Researcher: The target is bacterial NADH-quinone oxidoreductase subunit I.

Target sequence: MEKESTTKTPPKIKGEVFIKKERCKGCGFCIQFCPSKVLAFSKEFNEKGYHFPEAVNPDACIGCNLCGLYCPDFAIFSVREKKSK

Starting binder: SPKMLARRLKRLARRKRRDKSAEDEVMREGQDLKREFMQIGDMDIMNEANSLLYAIIDGDKEAIEAALRQKKLVKDYPEIVEAGREILEELKNQ

The two are predicted to dock like this:
Amino acid sequence: MEKESTTKTPPKIKGEVFIKKERCKGCGFCIQFCPSKVLAFSKEFNEKGYHFPEAVNPDACIGCNLCGLYCPDFAIFSVREKKSK
Amino acid sequence: SPKMLARRLKRLARRKRRDKSAEDEVMREGQDLKREFMQIGDMDIMNEANSLLYAIIDGDKEAIEAALRQKKLVKDYPEIVEAGREILEELKNQ
């Protein structure tokens, strides 16, 4: 039963990430510090010419908001929802 | 003090909505509130409070609703949750 990532079964605490790509200036801290590897840079650029994060593994999000804490531009944050059951 | 933080949240949200030229002020107050919430000793509550702050700064009604359902914030900081509900109601009435 090893068909996927380490957190394919929803965690007890589940989160949702919100991204405002047009505020992003491409620093990459949110991606680097996400403990659940939810985020990766888009291949696209926002209107300011920066690569912005995308949720490539949203089911792994635990709503810790480390992405928000490290974002200097208020471009990304997460909220906690305990909806796994 | 939760009551003082709740008043600051409401003031921030109202300033952002009423004065588009105040963006720098809103972001500066946002950073100050973030710093205050980081003084909360419980990491989960601190994260829940900051995610509500970010949703308010963004003005995203869905994000604010999600943040207001966060259980530790609701239980331990009702004044902040009440402020968030007032802000959400004001956004819906525009």
């Amino acid at each position: 039963m090893e068909k996927e990532s380490t957190t394919k079964t929803p965690p007890k605490i589940k989160g949702e990430v919100f991204i405002k790509k047009e505020r992003c200036k491409g620093c990459g801290f949110c991606i680097q510090f996400c403990p659940s590897k939810v985020l990766a840079f888009s291949k696209e650029f926002n209107e300011k010419g920066y690569h912005f994060p995308e949720a490539v593994n949203p089911d792994a999000c635990i709503g810790c908001n480390l992405c928000g804490l490290y974002c200097p531009d208020f471009a990304i944050f997460s909220v906690r929802e305990k909806k796994s059951k | 003090s939760p009551k003082m933080l709740a008043r600051r949240l409401k003031r921030l949200a109202r300033r952002k909505r009423r004065d588009k030229s105040a963006e720098d002020e809103v972001m500066r107050e946002g950073q100050d509130l973030k710093r205050e919430f980081m003084q909360i000793g419980d990491m989960d509550i601190m994260n829940e409070a900051n995610s509500l702050l970010y949703a308010i700064i963004d003005g995203d009604k869905e994000a604010i609703e999600a943040a207001l359902r966060q259980k530790k914030l609701v239980k331990d900081y009702p004044e902040i949750v009440e402020a968030g509900r007032e802000i959400l109601e004001e956004l819906k009435n525009q």

Modeller: None of these binders has been made or tested; all structures and binding effects are predictions.

Researcher: What does Tyr54Lys do, in the binder's third helix?

Modeller: Predicted affinity is far lower. The tyrosine lies against target Gly68, Phe74 and Phe77 and hydrogen-bonds to the Gly68 backbone. The mutant cannot be placed reliably, perhaps because a flexible, positive side chain replaces neither the ring's fit nor its bond.

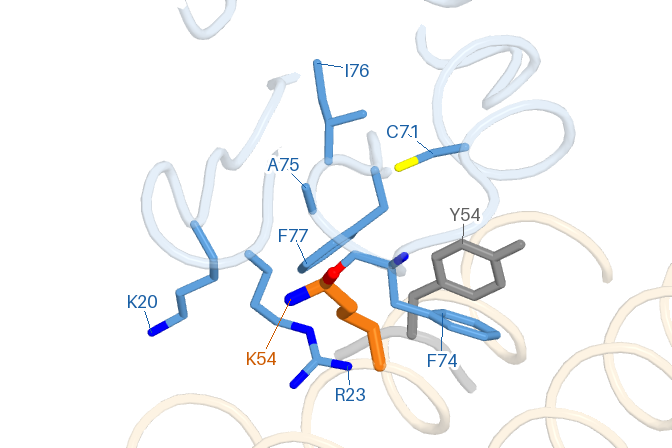
Tyr54Lys near target Phe74 and Phe77, with the old side chain gray, the new one orange and target residues blue. In every panel, a dashed line is a polar contact in that particular model; the description keeps to bonds found in a majority of the models.

Researcher: And Ala67Asp, in the fourth helix?

Modeller: Computed binding goes down sharply. The alanine just grazes target Val79, and the mutant has no dependable placement. A carboxylate may be costly so near that nonpolar side chain.

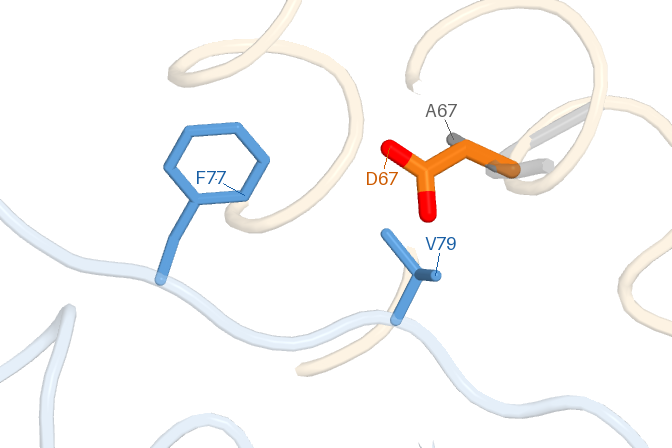
Ala67Asp laid onto the earlier design's pose, with target Phe77 and Val79.

Researcher: What about Ala67Gly with Glu23Ile, in the second helix?

Modeller: The modelled interaction gets weaker, and the binding geometry is uncertain. Isoleucine cannot keep binder Glu23's salt bridge to target Arg23, while glycine tends to loosen helices. Either edit could be responsible.

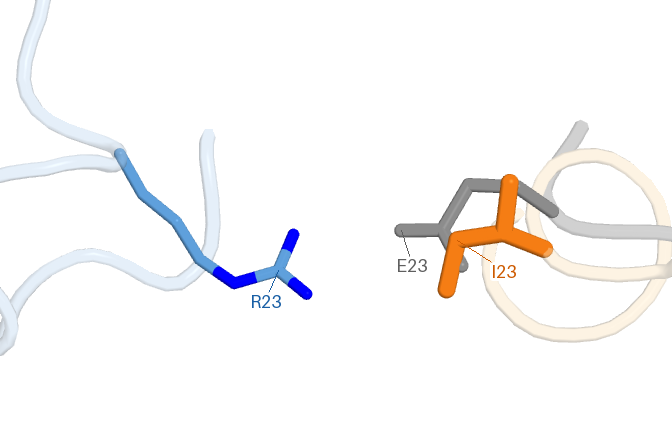
Glu23Ile beside target Arg23.

Researcher: How does Lys34Gln, in the second helix, fare with Tyr54Phe?

Modeller: Predicted affinity is lower. Binder Lys34 rests against target Leu69 and hydrogen-bonds to its backbone, which the shorter glutamine may not reach. Phenylalanine keeps the ring but lacks the hydroxyl that bonds to target Gly68. Without a trustworthy mutant complex, both explanations are tentative.

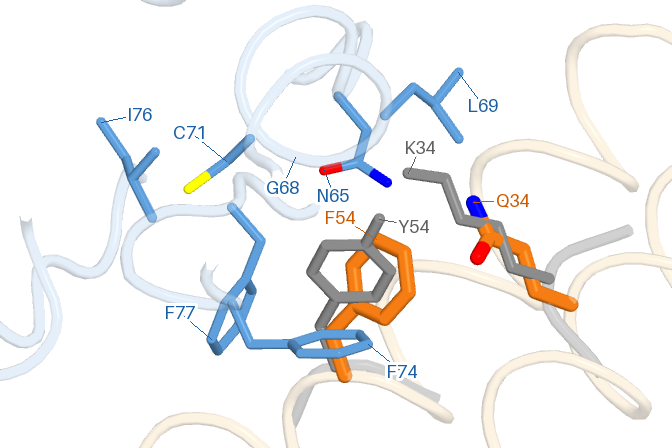
Tyr54Phe and Lys34Gln with target Gly68, Leu69, Phe74 and Phe77.

Researcher: What comes of Met43Glu in the third helix and Ala63Pro in the fourth?

Modeller: Computed binding goes up, and this mutant becomes the incumbent. Binder position 43 has no lasting target contact before or after. Proline, like the alanine, sits against target Phe18 and Phe77. Its compact ring may fit them more snugly or steady the helix near its start, but the contacts don't show which edit helps.

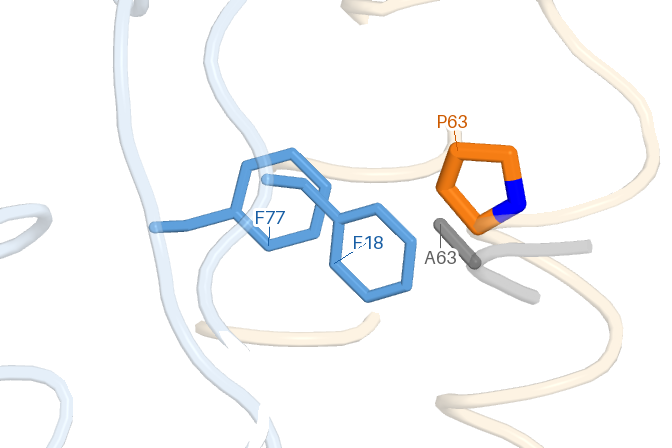
Ala63Pro beside target Phe18 and Phe77.

Researcher: What happens with Pro63Tyr?

Modeller: The modelled interaction gets much weaker. Tyrosine still meets target Phe18 and Phe77 and also reaches Lys20, but binder Tyr54 loses touch with target Asn65. The large ring probably shifts the binder at a spot better suited to small residues.

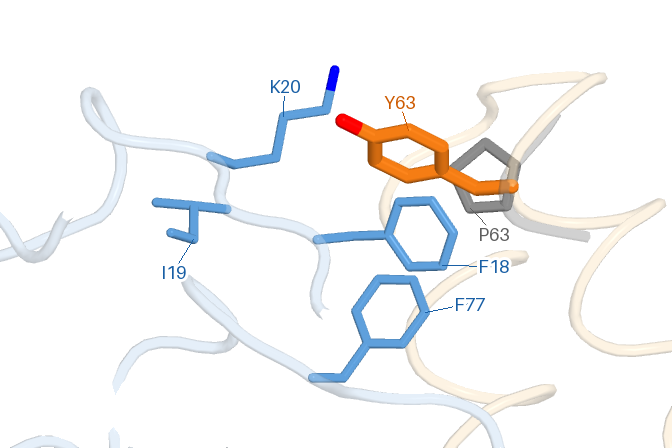
Pro63Tyr with target Phe18, Lys20 and Phe77.

Researcher: And Tyr54Asp?

Modeller: Predicted affinity is higher, so Asp54 joins the incumbent. It gives up the tyrosine's contacts with target Gly68 and Phe74, keeps Phe77 and forms a hydrogen bond to Asn65. Binder Lys34 now leans on target Phe74. The new bond and the lysine's cover may together outweigh the missing ring.

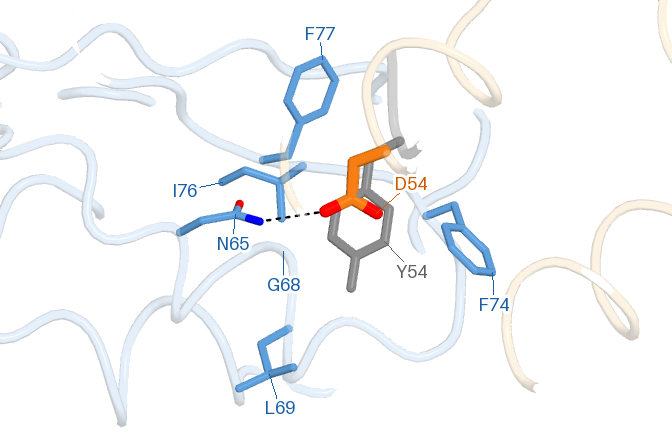
Tyr54Asp with target Asn65, Gly68, Phe74 and Phe77.

Researcher: What about Asp54Tyr together with Asp32Glu, in the second helix?

Modeller: Computed binding goes down. Neither acid at binder position 32 engages the target steadily. Tyrosine regains its old contacts, but the bond to target Asn65 goes, binder Lys34 leaves target Gly68 and Phe74, and binder Asn47 no longer nestles against target Cys64. Undoing the previous edit is the likely cause.

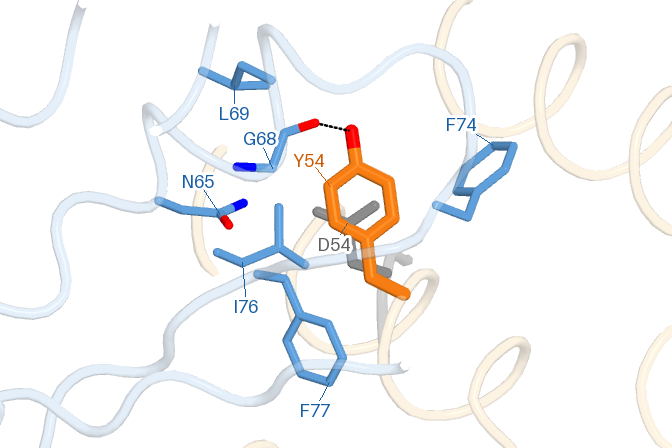
Asp54Tyr with target Asn65, Gly68, Phe74 and Phe77.

Researcher: What does Gln31Met do, in the second helix?

Modeller: Predicted affinity is about the same, and the incumbent keeps its glutamine. Both side chains lie against target Phe74, so the amide seems dispensable for that contact.

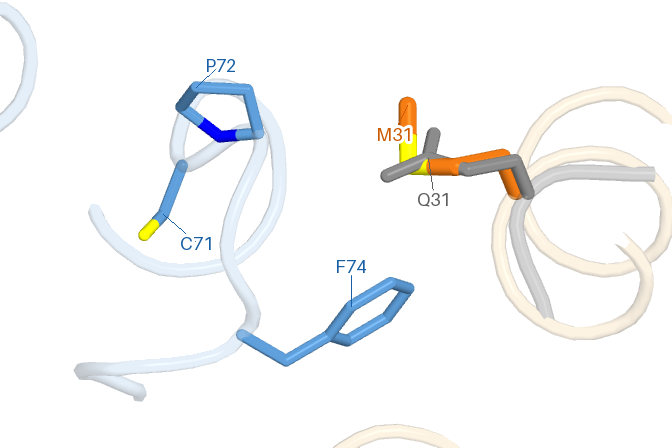
Gln31Met near target Cys71, Pro72 and Phe74.

Researcher: And Gln31Leu with Glu62Ile, in the fourth helix?

Modeller: Computed binding is essentially unchanged, and neither edit is kept. Leucine also meets target Phe74, while binder position 62 makes no steady contact either way. Extra hydrophobicity at position 31 appears to add little.

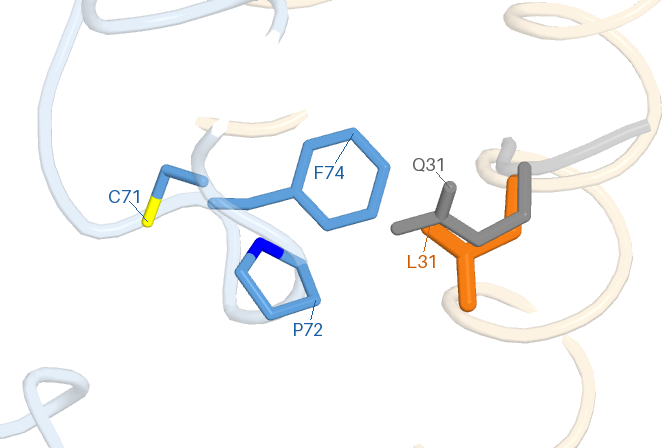
Gln31Leu near target Cys71, Pro72 and Phe74.

Researcher: How about Met27Ile in the second helix and Met46Glu in the third?

Modeller: The modelled interaction gets weaker. Isoleucine keeps the contact with target Phe74, while glutamate loses binder Met46's faint touch on target Leu69. The branched residue may fit the ring less well, or the charge may be unwelcome near leucine.

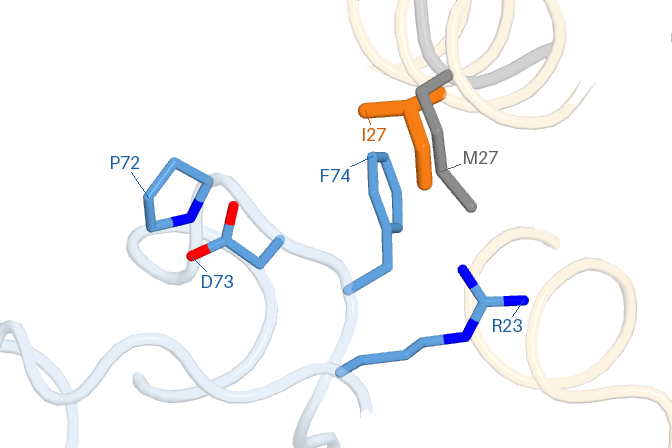
Met27Ile with target Arg23, Pro72, Asp73 and Phe74.

Researcher: Suppose Met27Ile comes with Ala55Met, in the third helix?

Modeller: Predicted affinity is much lower. Binder position 27 stays on target Phe74, and Met55 extends from target Phe77 to Val79. Other contacts appear, including a bond from binder Ser51 to target Asn65. However, binder Gln31 leaves target Phe74, Asp44 loses its salt bridge to target Arg80, and Asn47 loses its bond to the target's Cys64 backbone. Bulk at position 55 may displace the helix.

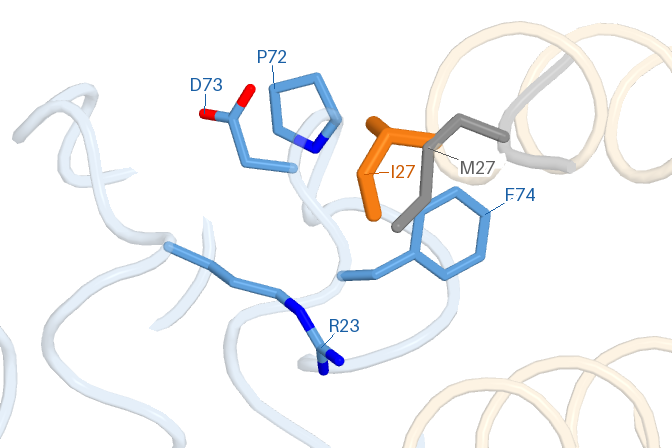
Met27Ile beside target Asp73 and Phe74.

Researcher: What do Ala55Gln and Ile57Trp do, both in the third helix?

Modeller: Computed binding goes down a long way. Glutamine stays on target Phe77 and tryptophan on Phe74, but binder position 57 loses its backbone hydrogen bond to target Arg23. Despite some new contacts, binder Gln31, Asn47 and Ser51 lose their close fit with target Phe74, Cys64 and Val79, respectively. Crowding is again plausible, from either edit.

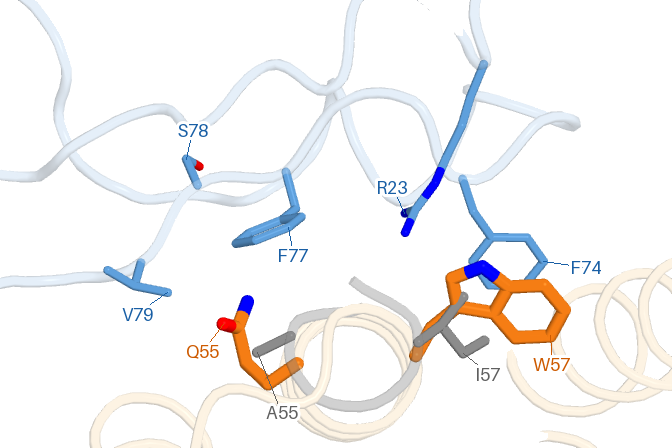
Ile57Trp and Ala55Gln with target Arg23, Phe74, Phe77 and Val79.

Researcher: And Asp58Glu in the third helix, with Gln70Leu in a loop?

Modeller: The modelled interaction gets far weaker, with no reliable bound arrangement. Binder Asp58 forms a salt bridge with target Lys20, which a longer acid might misalign. Binder Gln70 lies along target Val79 and Arg80 and bonds to the Arg80 backbone, something a leucine side chain cannot do.

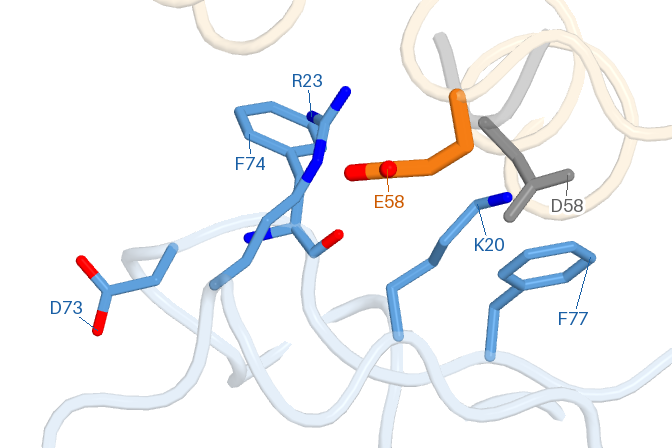
Asp58Glu laid onto the earlier design's pose, with target Lys20, Phe74 and Phe77.

Researcher: What about Lys34Ile with Asp54Val?

Modeller: Predicted affinity is far lower, and the mutant's placement is doubtful. In the incumbent, Lys34 bonds to the backbone of target Gly68, and Asp54 to target Asn65. These branched, nonpolar replacements can make neither bond, which probably matters despite the aromatic surroundings.

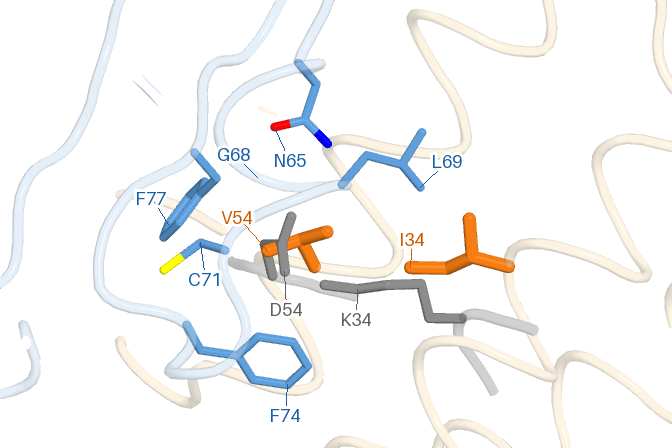
Asp54Val and Lys34Ile with target Asn65, Gly68, Phe74 and Phe77.

Researcher: How does Glu48Phe fare, in the third helix?

Modeller: Computed binding goes down steeply, and no convincing complex emerges. The glutamate only brushes target Arg80, so contacts don't explain the size of the drop. Lost charge attraction is one possibility.

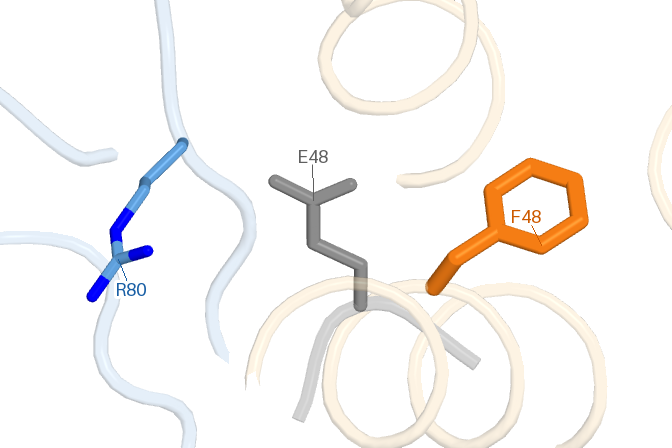
Glu48Phe laid onto the earlier design's pose, beside target Arg80.

Researcher: And Asn50Gln with Ala55Pro, in that same helix?

Modeller: The modelled interaction gets much weaker, leaving the binder's position unclear. Binder Asn50 only skims target Asn65 and Leu69, while Ala55 sits against target Phe77. Proline inside a helix disrupts backbone hydrogen bonding, making it the likelier cause, though the edits aren't separated.

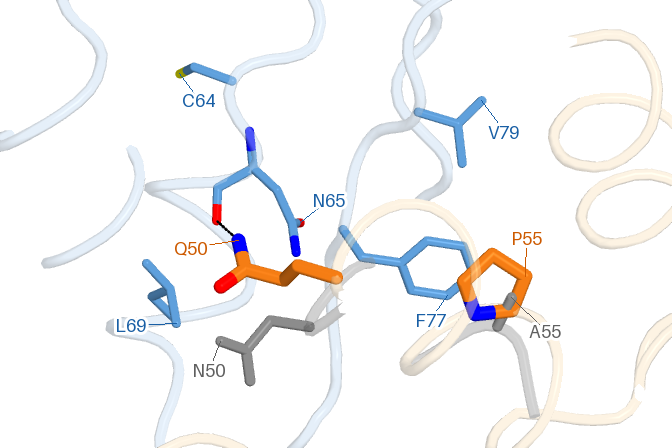
Asn50Gln and Ala55Pro with target Asn65, Leu69 and Phe77.

Researcher: What comes of Ala66Asp and Ala67Trp, in the fourth helix?

Modeller: Predicted affinity is much lower. Both alanines face target Val79, with binder Ala66 making the firmer contact. The mutant's geometry is unresolved, but charge and bulk may each be hard to accommodate against that valine.

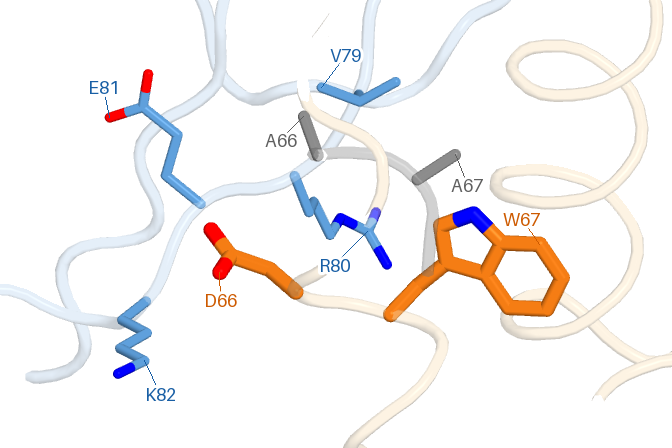
Ala66Asp and Ala67Trp laid onto the earlier design's pose, with target Val79 and Arg80.

Researcher: What about Asp54Tyr with Asp58Gln?

Modeller: Computed binding goes up greatly, and this mutant becomes the incumbent. Tyrosine trades the bond to target Asn65 for bonds to the Gly68 and Cys71 backbones, with its ring against Phe74 and Phe77. Glutamine gives up the salt bridge to target Lys20 but stays beside it and bonds to the Phe74 and Ala75 backbones. Binder Met46 and Asn50 settle onto target Leu69, while Lys34 leaves target Gly68 and Phe74.

Only Gln58 distinguishes this mutant from the earlier incumbent carrying Pro63 and Tyr54, so it earns the credit in that setting. Its advantage may be that an amide can donate hydrogen bonds to backbone carbonyls, which a carboxylate cannot.

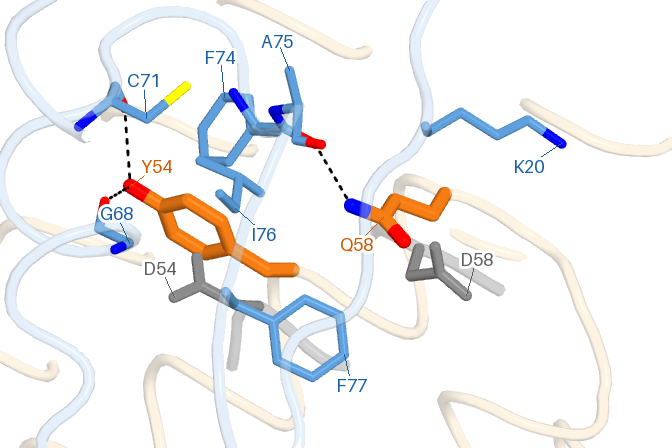
Asp54Tyr and Asp58Gln with target Lys20, Gly68, Cys71, Phe74, Ala75 and Phe77.

Researcher: Which design is best overall?

Modeller: This incumbent, whose predicted affinity is far higher than the starting binder's and whose interface is modelled with confidence. It carries Met43Glu, Ala63Pro and Asp58Gln, with position 54 back to tyrosine.

Final binder: SPKMLARRLKRLARRKRRDKSAEDEVMREGQDLKREFMQIGDEDIMNEANSLLYAIIQGDKEPIEAALRQKKLVKDYPEIVEAGREILEELKNQ

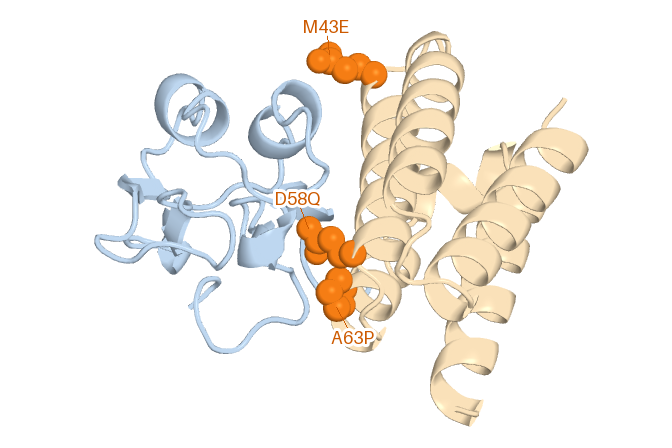
The whole final complex, with the target pale blue, the binder pale orange and the side chains changed by Met43Glu, Ala63Pro and Asp58Gln as orange spheres.

Researcher: What does this target want from a binder?

Modeller: The predictions favor covering target Phe18, Leu69, Phe74 and Phe77 while hydrogen-bonding to the nearby backbone. Binder Tyr54 and Gln58 do both at the center. Context matters, since aspartate beats tyrosine at position 54 when position 58 is also aspartate.

Around them, binder Met27 and Ile57 give target Phe74 nonpolar cover, Lys34 and Met46 meet target Leu69, and compact Pro63 fits against target Phe18 and Phe77. Binder Glu23, Asp44 and Asp60 pair with target Arg23, Arg80 and Lys20, respectively, while binder Asn47 and Gln70 bond to the target's backbone. Binder position 31 tolerates glutamine, methionine or leucine.

Single edits argue against lysine at binder position 54, tyrosine at 63, aspartate at 67 and phenylalanine at 48. Less directly, through paired edits, the predictions favor keeping alanine at 55 and 66, and side chains that can form salt bridges or hydrogen bonds at 23, 34 and 70.